Client: My target is an archaeal HNH endonuclease, possibly just one domain of it: MSISLKQLEKAIKKSYCRESCHYKFLWDDKSLPDSAGHCRVVSLIVNDYFGGDILYSNVKGNPKWDHYWNRLDNGKEVDFTMDQFPKNVKFVKFKIISRKDVLSSKRTQKGYRILKKRLFKIL

The starting design is a nanobody: QVQLQESGGGVVGPGGSLRLACAFSGRVSRFNLLAWFRQTPGEERDFVAAIRVDTGKISYGDFVEGRFTITRDNAKNTVNLQMNFLKPEDTADYYCAAFRFYGAIPEEEYWGQGTQVTVSS

Predicted starting complex, target first:
Amino acid sequence: MSISLKQLEKAIKKSYCRESCHYKFLWDDKSLPDSAGHCRVVSLIVNDYFGGDILYSNVKGNPKWDHYWNRLDNGKEVDFTMDQFPKNVKFVKFKIISRKDVLSSKRTQKGYRILKKRLFKIL
Amino acid sequence: QVQLQESGGGVVGPGGSLRLACAFSGRVSRFNLLAWFRQTPGEERDFVAAIRVDTGKISYGDFVEGRFTITRDNAKNTVNLQMNFLKPEDTADYYCAAFRFYGAIPEEEYWGQGTQVTVSS
Repeated sequence: MSISLKQLEKAIKKSYCRESCHYKFLWDDKSLPDSAGHCRVVSLIVNDYFGGDILYSNVKGNPKWDHYWNRLDNGKEVDFTMDQFPKNVKFVKFKIISRKDVLSSKRTQKGYRILKKRLFKIL
Repeated sequence: QVQLQESGGGVVGPGGSLRLACAFSGRVSRFNLLAWFRQTPGEERDFVAAIRVDTGKISYGDFVEGRFTITRDNAKNTVNLQMNFLKPEDTADYYCAAFRFYGAIPEEEYWGQGTQVTVSS
């Protein structure tokens, strides 16, 4: 199936839900965008459609709080969940991370299945 | 700085109750989220309950199913977790935590040492 990045982004935005969010308290905070708590799951979905690398980093000064995004084969970086962060956020140097490592979390596996199912109904 | 100390863990039979308490040394007002997490060996920490400091809004993990209640006592600088109808699946180390979020990023986070809850069948 051929889909553009813009089409995928629009479909993902319609697919967010509480059950796909990594921590429910992020979803329950309505001052945050729906993308909050979804970076792991969204990185997997972008990888499903466009391949490339999944990139991983931490917020500078807080190594327990991760961020995941994508780099396509042409070198373009794609980050549909960056709007969850303030403009001045700083990250440490990124690493490439495998799908297996992202999916090692049961919480991520559940969120991925849920968002993917909802996305399929929209696309 | 800020220190968190959990208490109230122990051993209980299925269907029993426990009340966990988390005492803070320091100013709770600098944080915007107070929370409980739990962890079993070999698993990642799992979200149990949270209360927003600024709004009082409460969130629970899906597995709580109405059995736990988080409350806050500002005068004593404590956050408490009343746990009812306990199941063997609730056996874990329970941790309290305090966060100051900016957007979805915890600019500050503090964790307690944990208190063990064991629900024996």

How does it sit on the target?

Consultant: Every structure and binding effect I describe is a computed prediction, not a measurement. Numbering is sequential along each chain, with no antibody scheme.

The binder's L33, F47, S59 and F101 gather around the target's F25. In CDR2, S59 also hydrogen-bonds to target D28, and R52 forms a salt bridge with target D29. In CDR3, I105 rests against the target's V59, F85, P86 and V89, while A104 pairs its backbone with target Q84. The framework adds salt bridges, including E44 and D46 to target R107, and D62 to target R18 and K24.

Client: Taking that as the parent sequence, what about L to F at position 33 with A to R at position 104?

Consultant: Predicted affinity decreases sharply. In the parent, L33 touches target F25 and A104 lies against target Q84, but the mutant has no reliable placement. Both replacements are larger, so crowding is plausible, though I cannot blame either alone.

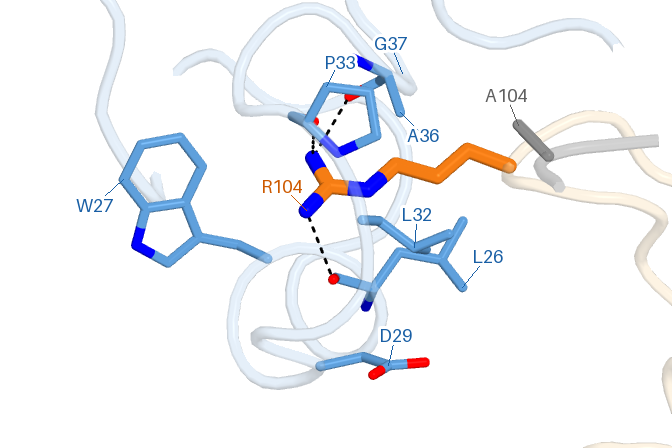
A to R at position 104, with the old side chain gray, the new one orange, and target residues including L26, D29, L32 and A36 blue. Only one of the repeated predictions is pictured each time, with dashes for its possible hydrogen bonds; the text follows the consensus of the predictions, so the two can differ.

Client: And Y to L at position 102?

Consultant: Predicted affinity is essentially unchanged. Leucine leans on target P86 just as tyrosine does, suggesting that this contact does not require an aromatic ring. The parent sequence stays.

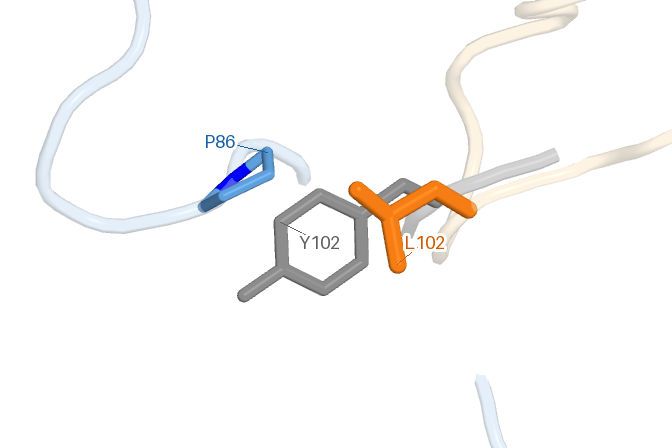
Y to L at position 102, beside target P86.

Client: What does I to T at position 105 do?

Consultant: It is predicted to impair binding. The smaller, more polar threonine gives up the target's V59, F85, P86 and V89 and touches W65 instead. Binder A50 reaches target F25, but that apparently cannot make up for leaving a hydrophobic patch.

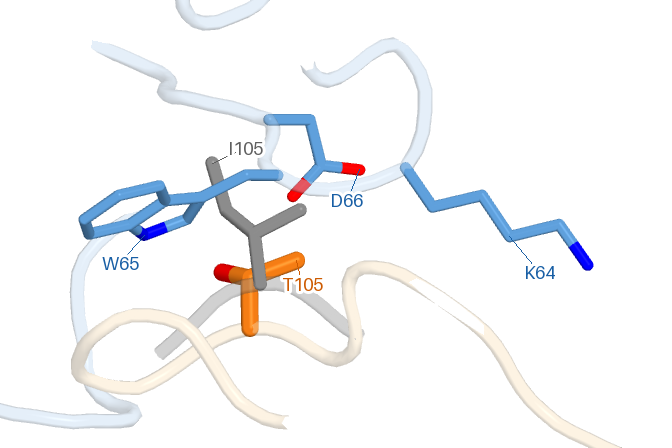
I to T at position 105, with the old binder laid onto the new pose, near target K64, W65 and D66.

Client: How about L to I at position 33?

Consultant: This mutant comes out behind in the prediction. Isoleucine still meets target F25, and the binder's A50 and F101 pick up target F25 and L26 respectively. However, binder E44 loses its packing and salt bridge with target R107. Branching nearer the backbone may shift how the binder sits.

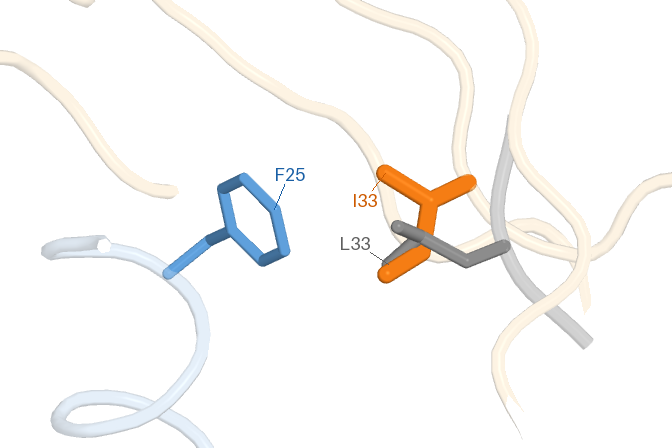
L to I at position 33, beside target F25.

Client: Suppose I combine F to W at position 101 with A to Q at position 104?

Consultant: The pair is disfavored by the calculation. W101 keeps target F25 but loses W65. Q104 spreads across the target's L32, A36, W65 and Q84, with a hydrogen bond to the Q84 backbone replacing alanine's backbone-to-backbone bond. Binder E43 also loses its salt bridge to target K106, and binder Y102 leaves target P86. The two changes' effects cannot be separated.

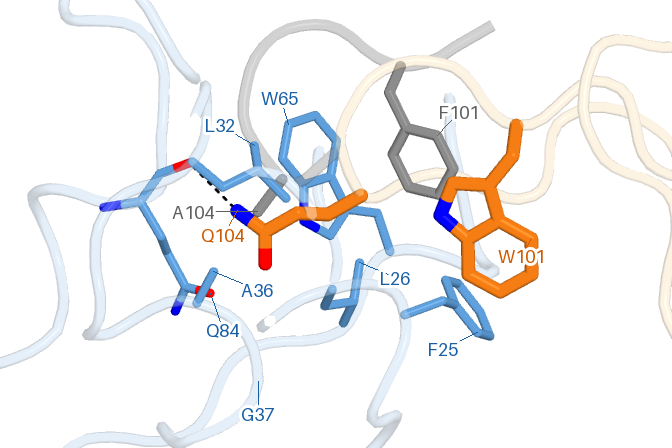
A to Q at position 104 and F to W at position 101, with target residues including F25, L32, W65 and Q84.

Client: What happens with G to D at position 103?

Consultant: Predicted affinity is lower. Glycine only grazes target L32 and Q84, and aspartate merely brushes those and P86. My inference is that it brings a charge into largely nonpolar surroundings with no partner to offset the cost.

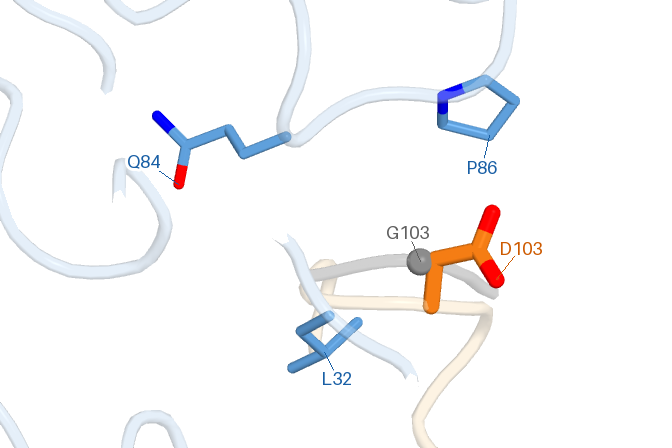
G to D at position 103, near target L32, Q84 and P86.

Client: And L to Q at position 33?

Consultant: The calculation disfavors it. Glutamine keeps the contact with target F25, which binder A50 now touches too. A polar amide probably suits that ring less well, and since isoleucine also falls short, leucine's shape seems to matter along with its hydrophobicity.

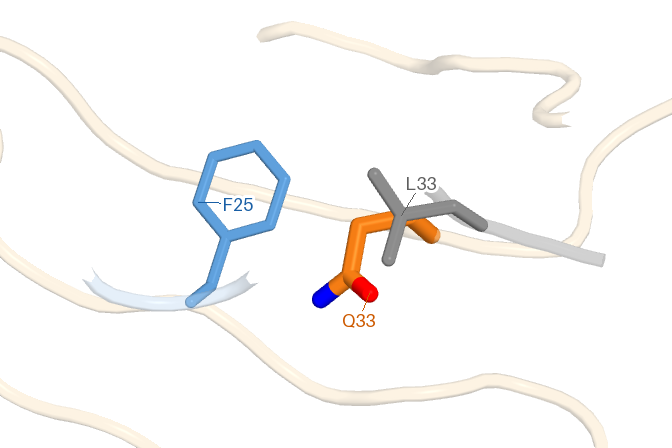
L to Q at position 33, beside target F25.

Client: What about S to N at position 59 plus I to F at position 105?

Consultant: Together they are predicted to impair binding. N59 keeps target F25 and the hydrogen bond to D28, but no longer packs against D28. F105 retains target F85 and adds W65 while losing V59, P86 and V89. Binder F47 also lets go of target K24. The ring may fit isoleucine's patch poorly, but either change could be responsible.

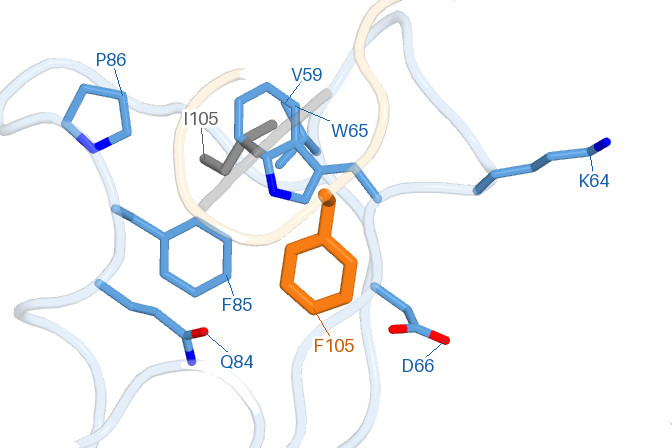
I to F at position 105, with target residues including V59, W65, F85 and P86.

Client: How does N to T at position 32 fare?

Consultant: Predicted affinity increases. Neither residue makes a lasting contact with the target, so the contacts do not explain it. Threonine might influence the shape of CDR1 next to binder L33. This mutant becomes the parent sequence.

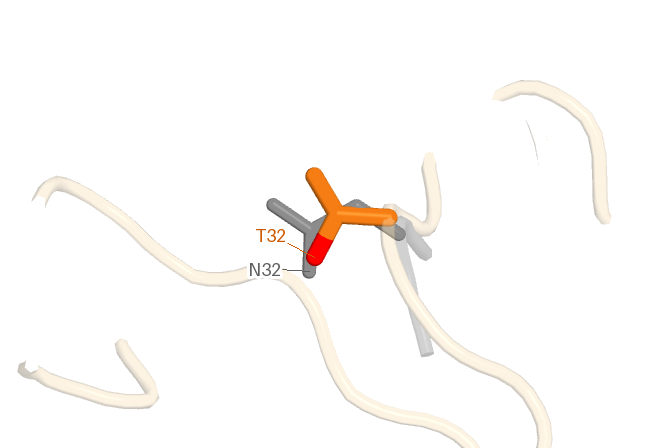
N to T at position 32, with no target residue close enough to draw.

Client: From there, R to G at position 30?

Consultant: Predicted affinity decreases. Neither residue holds on to the target, though in the mutant binder D62 sits near target E19, pairing two negative charges. Glycine may loosen CDR1, but the link is uncertain.

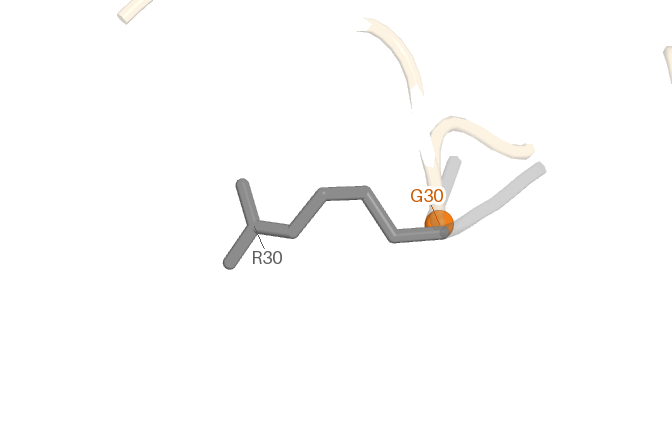
R to G at position 30, with no target residue within drawing range.

Client: What about L to I at position 33 together with F to W at position 101?

Consultant: That combination comes out behind in the prediction. I33 stays on target F25, while W101 keeps F25 and trades target W65 for Y23 and L26. Binder F99 gains target F25, and binder P106 gains target K64. Against that, the binder loses D46's salt bridge to target R107, Y102's contact with target P86 and I105's with target V59, and its D62 nears target E19. I33 is already disfavored alone on the earlier parent, so this says little about tryptophan.

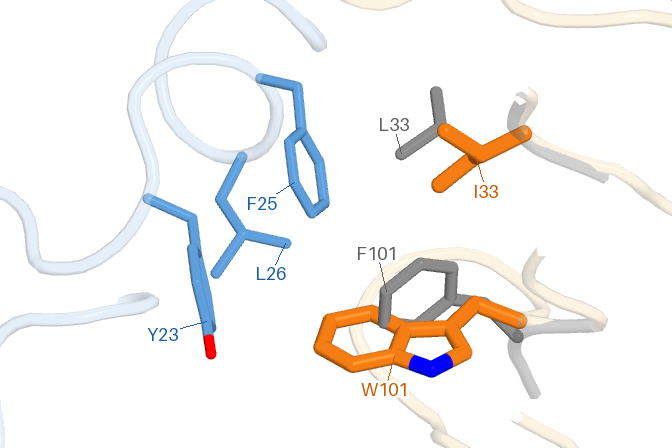
F to W at position 101 and L to I at position 33, with the old binder laid onto the new pose, near target Y23, F25 and L26.

Client: And Y to F at position 102?

Consultant: Predicted affinity is lower. Phenylalanine still rests on target P86, while binder E44 stops packing against target R107. Leucine also lacks the hydroxyl and is tolerated on the earlier parent, so the cause is unclear.

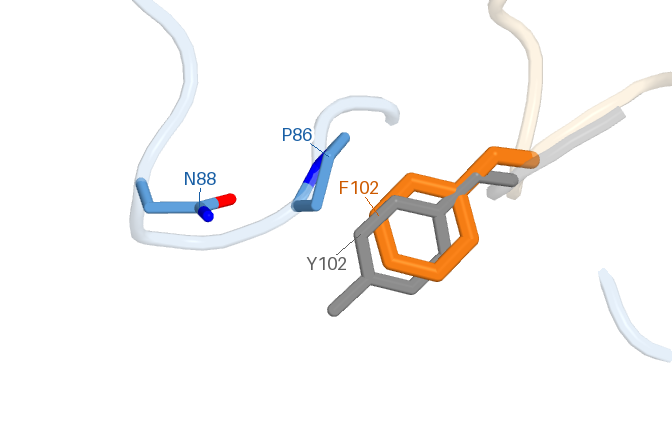
Y to F at position 102, near target P86 and N88.

Client: What does S to A at position 59 do?

Consultant: It is strongly disfavored by the calculation. Serine touches target F25 and D28 and hydrogen-bonds to D28, whereas the alanine mutant yields no trustworthy binding pose. Only the hydroxyl is removed, which suggests that its bond to D28 is an important anchor.

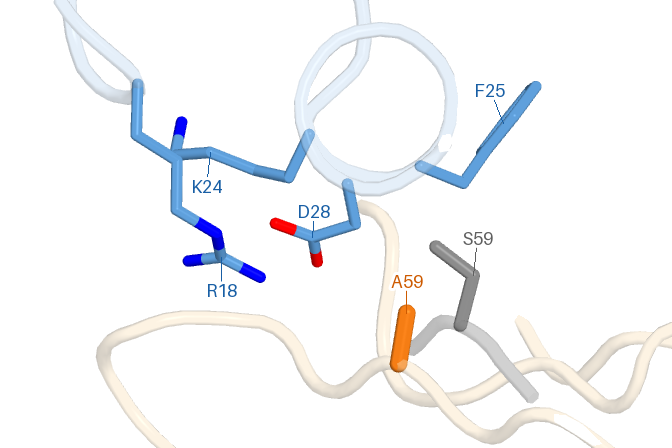
S to A at position 59, with target R18, K24, F25 and D28.

Client: How about P to V at position 106?

Consultant: This is predicted to impair binding. Valine keeps proline's contact with target W65, but the backbone hydrogen bond to target N62 disappears. Proline's ring restricts the backbone and may hold CDR3 in a useful shape.

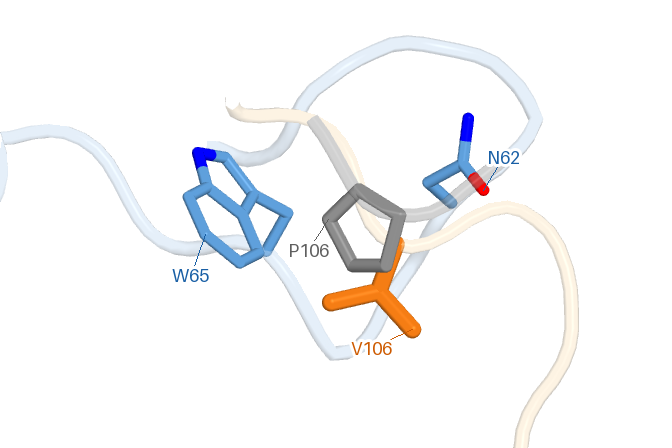
P to V at position 106, near target N62 and W65.

Client: And P to L at position 106?

Consultant: Predicted affinity decreases here too. Leucine likewise touches target W65 and misses the bond to N62. Two hydrophobic replacements behaving alike suggests that proline contributes backbone geometry as well as nonpolar surface.

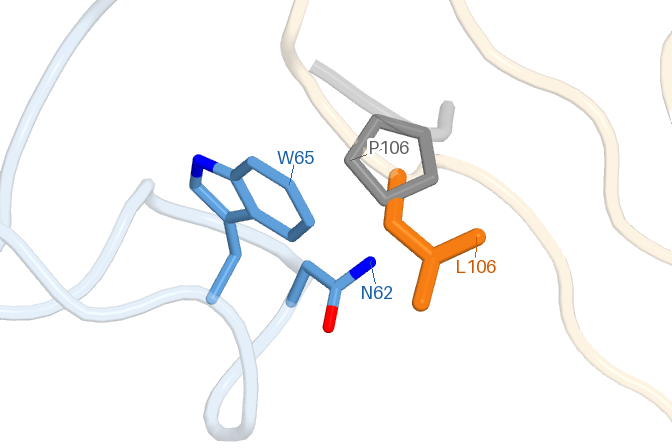
P to L at position 106, near target N62 and W65.

Client: What about R to F at position 52?

Consultant: The mutant comes out ahead in the prediction. Arginine's salt bridge to target D29 gives way to phenylalanine packing against target F25, D28 and D29. An exposed salt bridge competes with water and can be worth little, so extra cover for F25 plausibly outweighs it. This is the new parent sequence.

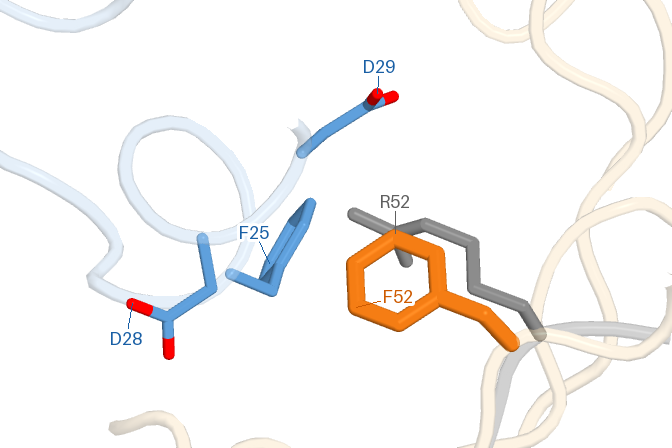
R to F at position 52, with target F25, D28 and D29.

Client: On that parent, G to A at position 103?

Consultant: Predicted affinity stays about level. Glycine skims target L32, Q84 and P86, whereas alanine settles against F85 and P86. Meanwhile, binder E44 stops packing on target S105, and binder F47 loses target Y23. Gains and losses may cancel, and the parent keeps its glycine.

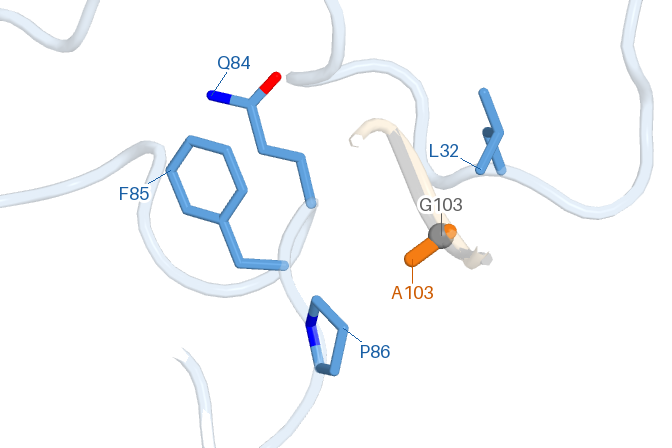
G to A at position 103, near target L32, Q84, F85 and P86.

Client: And F to W at position 101 with G to S at position 103?

Consultant: The pair is favored by the calculation. W101 keeps both target F25 and W65 and adds L26, while S103 makes a firm contact with target F85 that glycine lacks. Binder E44 gains a hydrogen bond to target H22, though it stops packing on S105, and binder R45 now packs against target K64 and hydrogen-bonds to its backbone. Unlike the earlier tryptophan mutants, this one keeps position 101 on W65, which may matter, but neither change is tested alone. Both are carried forward.

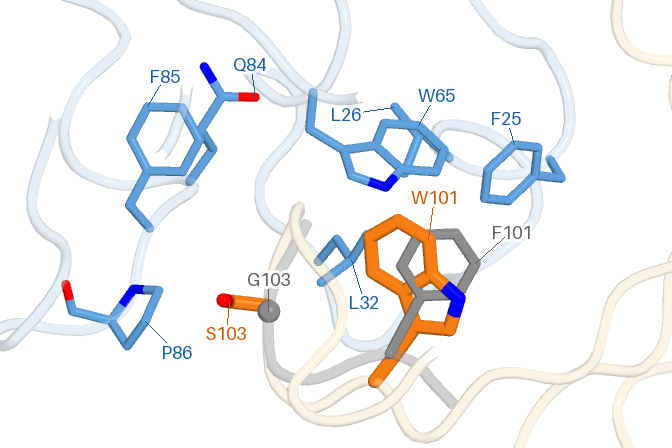
F to W at position 101 and G to S at position 103, with target residues including F25, L26, W65 and F85.

Client: Which design is best overall?

Consultant: That mutant, which carries T32, F52, W101 and S103. Its predicted affinity is far higher than the starting design's, and its interface is modelled with confidence.

Its sequence is: QVQLQESGGGVVGPGGSLRLACAFSGRVSRFTLLAWFRQTPGEERDFVAAIFVDTGKISYGDFVEGRFTITRDNAKNTVNLQMNFLKPEDTADYYCAAFRWYSAIPEEEYWGQGTQVTVSS

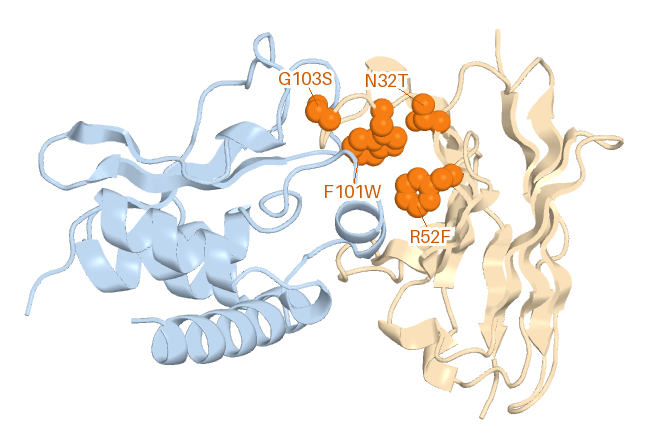
The whole final complex, with the target pale blue, the binder pale orange and side chains that differ from the start as orange spheres.

Client: So what does this target want from a binder?

Consultant: The predictions favor nonpolar cover around target F25, from leucine at binder position 33 and aromatic rings at 47, 52 and 101, with serine at 59 hydrogen-bonding to target D28. Tryptophan at 101 is favored only in the mutant with serine at 103.

In CDR3, they favor isoleucine at 105 for the target's V59, F85, P86 and V89, proline at 106 beside target W65, and a small, uncharged residue at 103. Alanine at 104 pairs its backbone with target Q84, and larger residues there appear only in disfavored combinations. The best design also keeps acidic framework residues at 44, 46 and 62 facing the target's R107, R18 and K24. Away from the contacts, threonine at 32 and arginine at 30 are preferred.

The predictions argue against removing the hydroxyl at 59, putting aspartate at 103 or phenylalanine at 102, and disturbing the fit at 33, 105 or 106, even with a similar side chain.